# Mutating a minibinder against the thioesterase YigI

The target was the bacterial medium/long-chain acyl-CoA thioesterase YigI: MRLLDAGEGWCETEIEIGQQHEQQDGFIHAGVQATMADHSAGTAAATLIRPGQYVLTVEFKINLLRPAKGKQLRCRAEVLRPGKTLTVVESSLLTEKLVSKATVTIAVLDK

The starting design was a 64-residue minibinder: MDETVDGPNATIDIYEDDDNVITFFVYDKKTGDLTVKFIVNVVDPDYKELVVEEMSAAAFEIVQ

The predicted pose of the binder on its target:
Amino acid sequence: MRLLDAGEGWCETEIEIGQQHEQQDGFIHAGVQATMADHSAGTAAATLIRPGQYVLTVEFKINLLRPAKGKQLRCRAEVLRPGKTLTVVESSLLTEKLVSKATVTIAVLDK
Amino acid sequence: MDETVDGPNATIDIYEDDDNVITFFVYDKKTGDLTVKFIVNVVDPDYKELVVEEMSAAAFEIVQ
Repeated sequence: MRLLDAGEGWCETEIEIGQQHEQQDGFIHAGVQATMADHSAGTAAATLIRPGQYVLTVEFKINLLRPAKGKQLRCRAEVLRPGKTLTVVESSLLTEKLVSKATVTIAVLDK
Repeated sequence: MDETVDGPNATIDIYEDDDNVITFFVYDKKTGDLTVKFIVNVVDPDYKELVVEEMSAAAFEIVQ
């Protein structure tokens, strides 16, 4: 997974899809999508925290909307609600079209 | 509770319901605390069994 771009409360990431990301029929594993959505959401949340803080996912919901197939999987993660202790992030995952969408609740904690 | 998956530092309790929703509760083995809740909505019910295995692996990755 590589970071394409980031700003205050958002990021965009990409995976070049190889055989290790695909189940036997050539569809992208649901686990790959979920992990990407979570890591991208954490990155988006991290753009808003102070030095000495870190983030942990406490709740994650993903809707697997369409079978995912393609050579690239992209994610845009966008903070919907920043908070002192909880931050809510939405991750949208696309090949040529939206394939899944996650809502991620992230705890903001002090080290 | 439909299934429990045991890992080295966490356990995952898995519930499947009628609406193609699979809920994962991930517990820290040392403290017994709930660390994270994952909810997966699968559009295609025939996809559901593959999703349980794949998501259990992803849940362990996410809590590390």

The target site included strand residues L56 to L64, which mix hydrophobic and polar side chains, and helical residues between A30 and H39. Target loops added Q23, H29 and L65 to A68, among others.

Every structure and binding outcome here came from computation, with no experimental measurement. Below, residues belong to the binder unless identified as the target's, and the baseline is the best design so far.

## Variant 1: I39T and N41D

With I39T and N41D, both in the fourth strand, predicted binding was essentially unchanged. Neither the start nor this more polar variant could be placed reliably on the target, so the start remained the baseline.

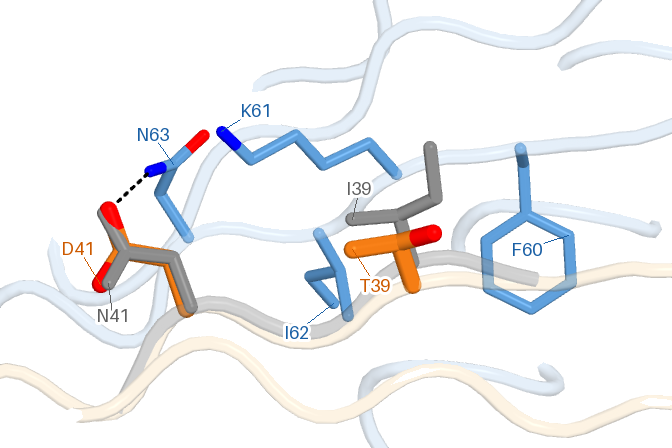
I39T and N41D near target F60 to N63, with old side chains gray, new ones orange and target residues blue. Only one of the repeated predictions is pictured each time, with dashes for its possible hydrogen bonds; only those that persist from model to model count as bonds in the text.

## Variant 2: T35R and F38M

T35R and F38M, on the same strand, came out far ahead in the prediction and formed the new baseline. The binder now adopted a definite pose. R35 lay against target L56 and hydrogen-bonded to the backbone of target T57, while M38 met target F60. Arginine's reach and methionine's flexibility may both have contributed.

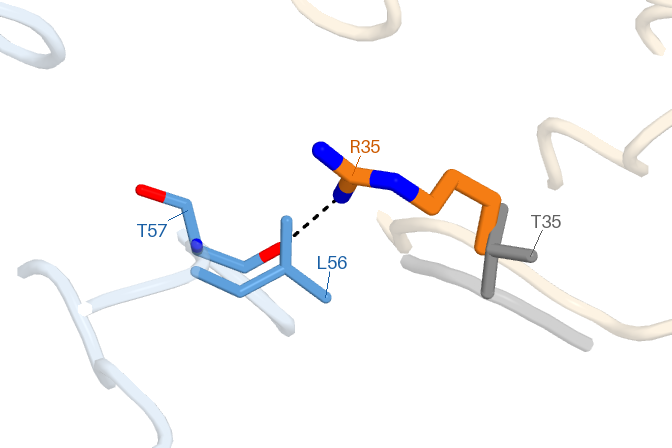
T35R beside target L56 and T57.

## Variant 3: V40L and E54T

Combining V40L in the strand with E54T in the helix was predicted to give much weaker binding. V40 had touched target I62 and L64, whereas leucine kept only the former. T54 lost glutamate's hydrogen bond to target H29, perhaps for lack of reach, and bonded to the target backbone at G31 instead of A30.

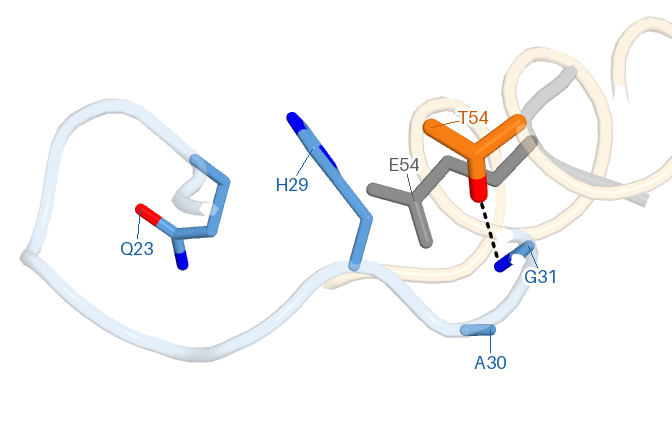
E54T with target Q23, H29, A30 and G31.

## Variant 4: V36I and N41L

The strand mutations V36I and N41L were expected to hurt. I36 exchanged target V58 for F60, and binder I62 lost its contact with that ring. L41 preserved the backbone pairing with target I62 and L64, but its nonpolar side chain could not replace asparagine's hydrogen bond to target N63.

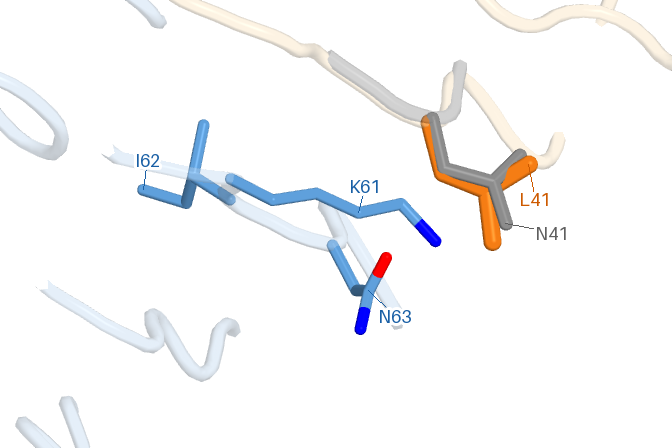
N41L alongside target K61, I62 and N63.

## Variant 5: R35W and M38S

R35W with M38S fell far behind in the prediction. No reliable pose remained, where the old side chains had engaged target L56, T57 and F60. Serine was probably too small and polar to cover the phenyl ring, although the bulky tryptophan could also have been responsible.

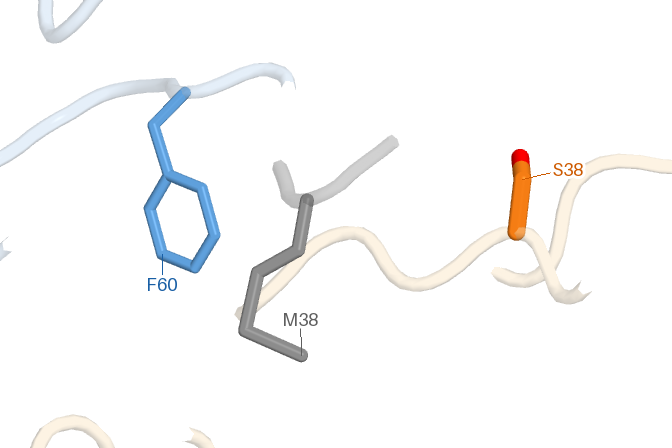
M38S near target F60, with the variant laid onto the baseline's pose.

## Variant 6: V36A and I39L

Predicted binding was greatly reduced by V36A and I39L. Alanine only grazed target T57 and V58, against which valine had rested. L39 retained both the backbone pairing and the contact with target K61, so the lost packing at position 36 seemed the likelier cause.

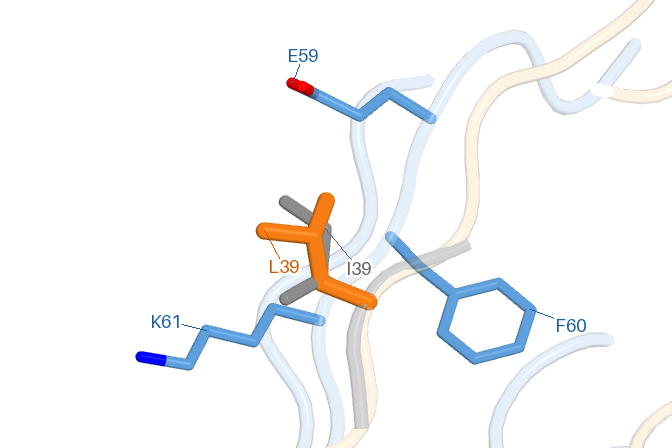
I39L with target E59, F60 and K61.

## Variant 7: V36W and M55I

The V36W and M55I variant was predicted to bind far worse. Tryptophan left target T57 and V58 for target T35 and F60, and hydrogen-bonded to target D38. In the helix, M55 had spanned target A30, A34 and F60, but the shorter, branched isoleucine reached only A30. Binder I62 also lost target F60.

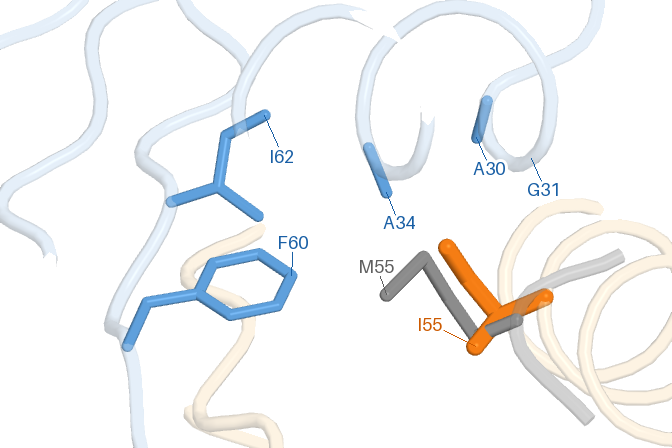
M55I among target A30, G31, A34, F60 and I62.

## Variant 8: V36M and I39M

V36M and I39M improved predicted binding and were carried forward. M36 kept target T57 and V58 while adding F60, and M39 added target E59 to K61. Flexible, unbranched chains may have extended the packing without sacrificing what these positions already held.

Elsewhere, M55 shifted from target F60 to target I62, and E61 met target T35. N41 lost its backbone bond to target L64, and V43 parted from target L65.

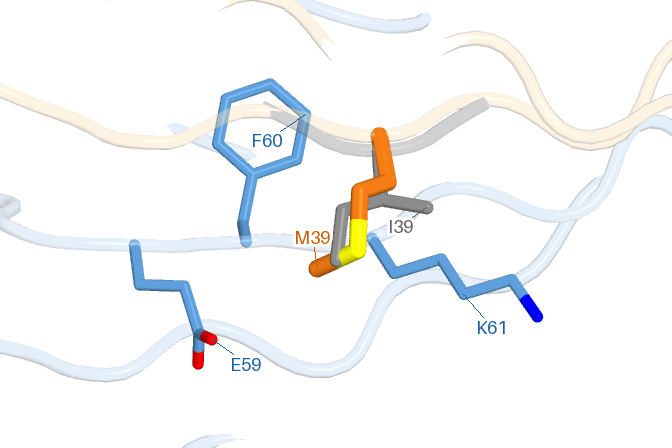
I39M next to target E59, F60 and K61.

## Variant 9: N41S and I62W

N41S and the helix mutation I62W came out far behind the new baseline in the prediction. S41 still touched target N63 and restored the backbone bond to target L64. W62 gave up target D38 for A34 and T35, hydrogen-bonding to the latter. Its bulk may have disturbed the fit, since M36 lost target V58, M55 lost target I62, and Y47 lost a hydrogen bond to target D25.

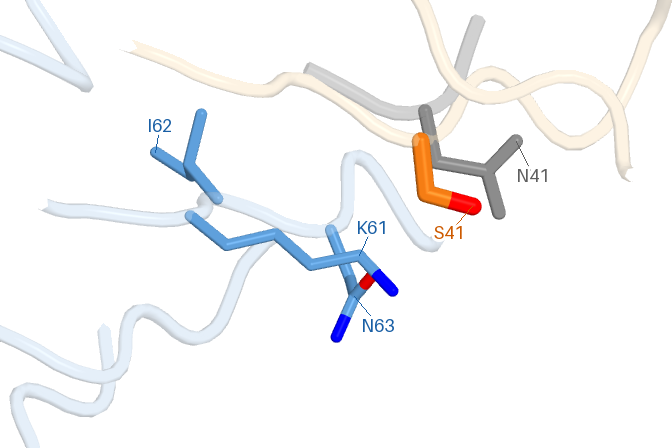
N41S with target K61, I62 and N63.

## Variant 10: M39K and E54Q

With M39K and E54Q, the binder was predicted to bind more weakly. K39 no longer touched target E59 and placed a positive charge beside target K61. Q54 kept glutamate's contacts with target H29 and A30 but lacked its charge. Either charge change could have mattered, as could M36 and I62 both leaving target F60.

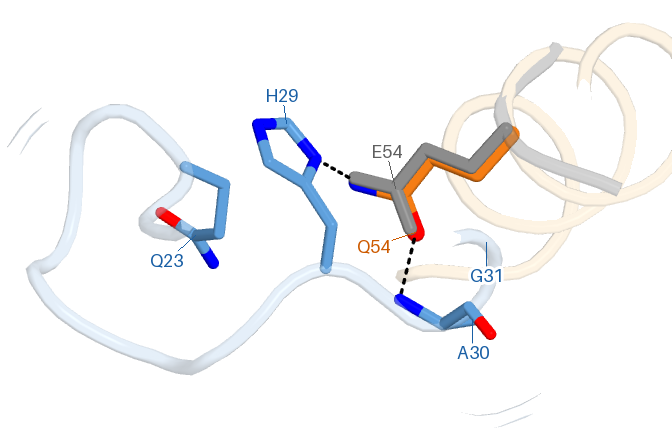
E54Q near target Q23, H29, A30 and G31.

## Variant 11: R35L and E61P

R35L and E61P were expected to hurt considerably. Leucine lost the contact with target L56, and its side chain could not donate a hydrogen bond to the backbone of target T57. P61 no longer rested on target T35 and, lacking a backbone NH, may also have distorted the helix.

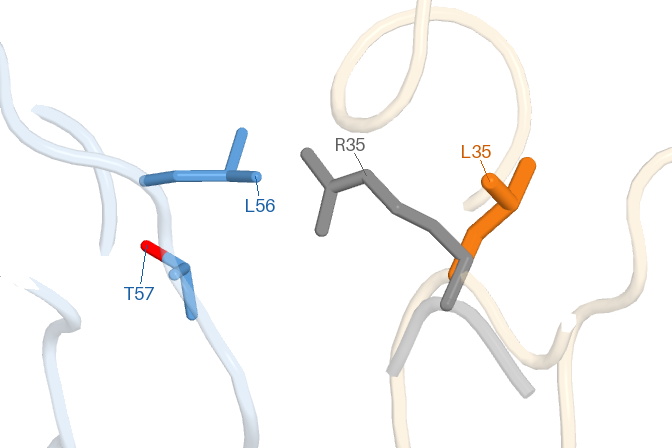
R35L beside target L56 and T57.

## Variant 12: M36R and A58G

M36R together with A58G sharply reduced predicted binding. R36 formed a salt bridge with target D38 but abandoned target V58 and F60. Its neighbours suffered too: R35 lost its contacts, and K37 lost its backbone bond to target V58. In the helix, glycine removed the methyl group that had sat against target G31. The salt bridge apparently could not compensate.

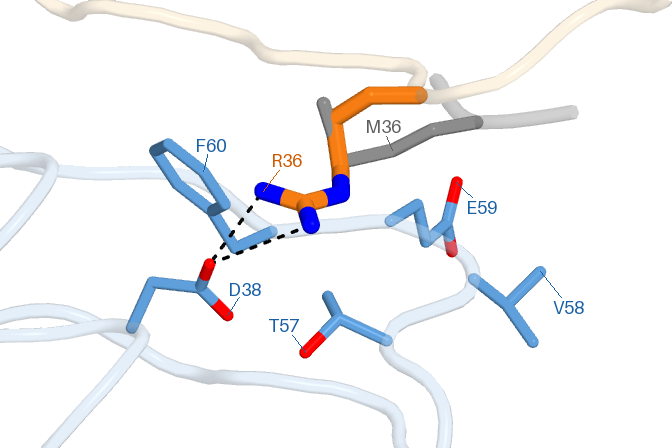
M36R with target D38 and T57 to F60.

## Variant 13: R35A and V51N

The variant carrying R35A and V51N was predicted to bind worse. A35 only brushed the target strand, forfeiting arginine's packing and hydrogen bond. In the helix, polar N51 did not maintain valine's contact with target A30. New backbone bonds from N41 and V43 to target L64 seemed insufficient to offset these losses.

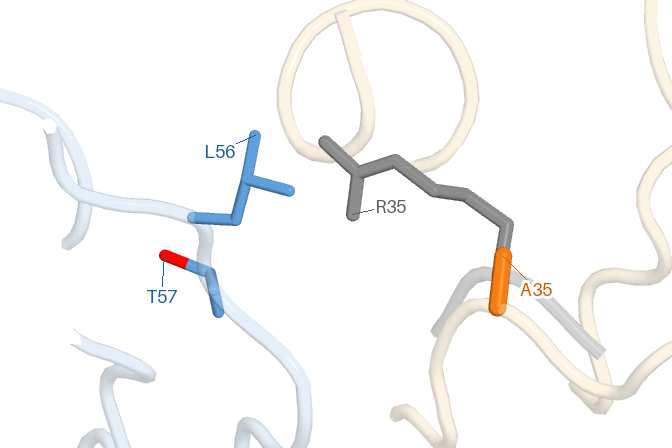
R35A near target L56 and T57.

## Variant 14: T11V and M39I

T11V and M39I came out behind in the prediction. Position 11, in the second strand, had no lasting target contact with either residue. I39 kept the backbone pairing and target K61 but lost target E59. Elsewhere, N41 and V43 gained contacts around target L64, while M36, K37 and M55 lost target F60, E59 and I62, respectively.

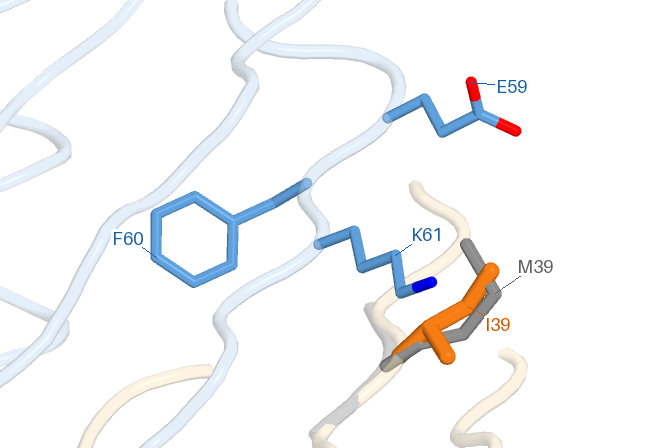
M39I with target E59, F60 and K61.

## Variant 15: M39I and L50N

M39I paired with the loop mutation L50N was predicted to bind more tightly and became the baseline. I39 again lost target E59, and N50 gave up leucine's contact with target Q23. N41 and V43 gained backbone bonds to target L64, and V43 met target L65.

Because M39I also appeared in variant 14, the partner mutations probably explained the opposite outcomes. Asparagine may have suited the loop better, but its own contacts offered no explanation.

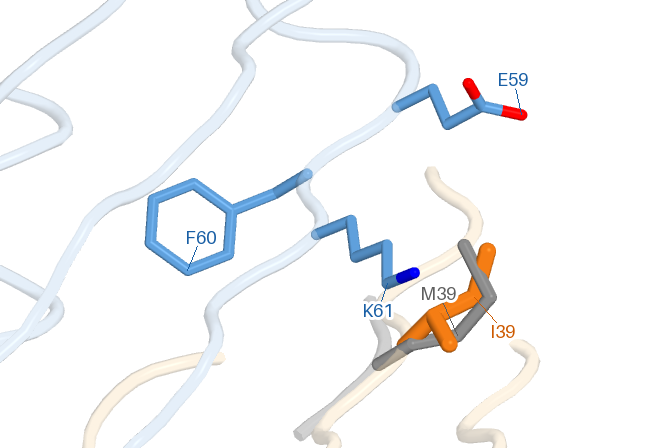
M39I alongside target E59, F60 and K61.

## Variant 16: I39Y and E61Q

Predicted binding dropped steeply with I39Y and E61Q. Tyrosine kept the backbone pairing and added target E59, Q61 still touched target T35, and K37 gained a salt bridge with target E59. Farther away, D44 lost its packing against target R66, and Y47 lost target A30. The contacts at the mutated positions did not account for the drop.

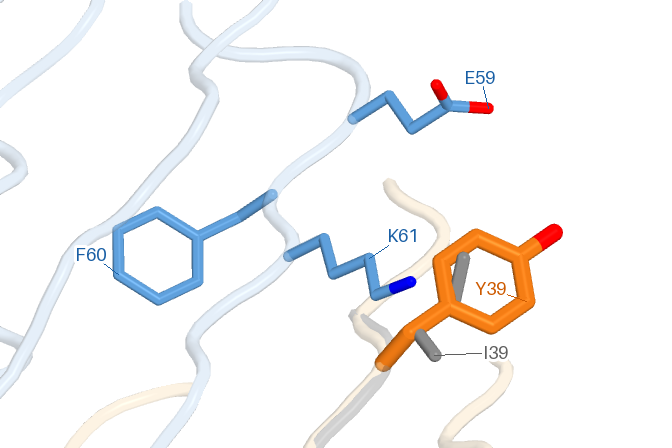
I39Y next to target E59, F60 and K61.

## Variant 17: D44L and M55Y

D44L and M55Y were predicted to weaken binding greatly. In the loop, L44 stayed against target R66 and P67 but lost the backbone bond to target L64. Y55 added target I62 and a hydrogen bond to the backbone of target A30. Its ring may have crowded the interface, since A58 left target G31 and Y47 left target R66.

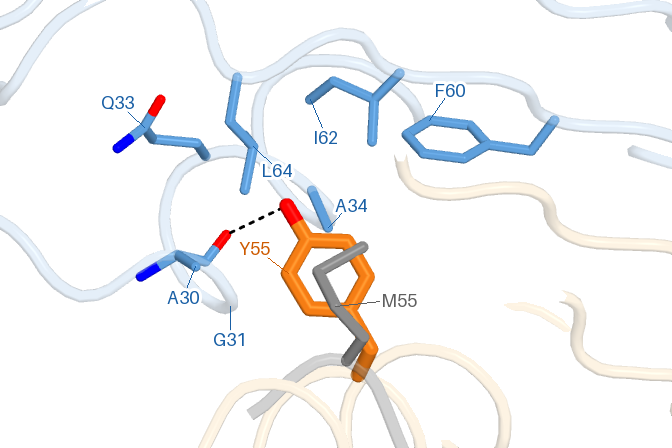
M55Y among target A30, G31, Q33, A34, F60, I62 and L64.

## The best design and what the target wants

Variant 15 was the overall best, far ahead of the start in the prediction. It carried T35R, V36M, F38M and L50N: MDETVDGPNATIDIYEDDDNVITFFVYDKKTGDLRMKMIVNVVDPDYKENVVEEMSAAAFEIVQ

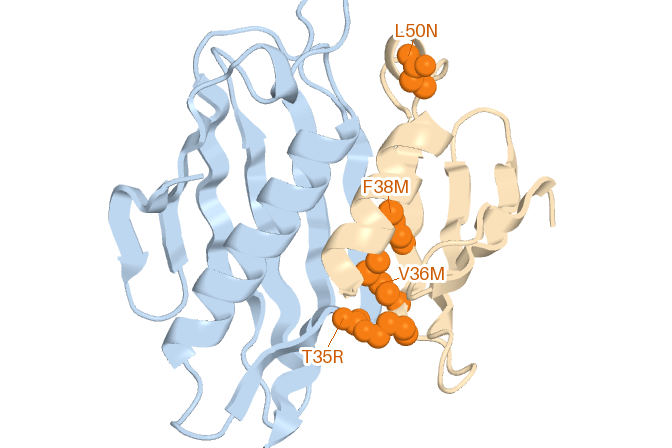
The final complex, with the target pale blue, the binder pale orange and side chains that differ from the start as orange spheres.

The predictions favored a binder strand and following loop that paired, backbone to backbone, with target V58, F60, I62 and L64. Along that strand, they favored arginine at 35 to reach the backbone of target T57, flexible methionines at 36 and 38, a compact valine at 40, and asparagine at 41 beside target N63. Position 39 accommodated isoleucine or methionine, depending on the accompanying mutations.

In the preferred loop, D44 and Y47 engaged target R66 and P67. The preferred helix offered E54 to target H29, M55 to target A30 and A34, and the small A58 to target G31, with E61 and I62 extending the contact surface.

The predictions disfavored variants that shortened R35 or E54, put aromatic bulk at 36, 39, 55 or 62, placed positive charge at 36 or 39, or introduced glycine or proline into the helix. Because mutations came in pairs, each single-position preference remained an inference. Overall, the predictions favored preserving the strand pairing and its surrounding packing over gaining an isolated salt bridge or hydrogen bond.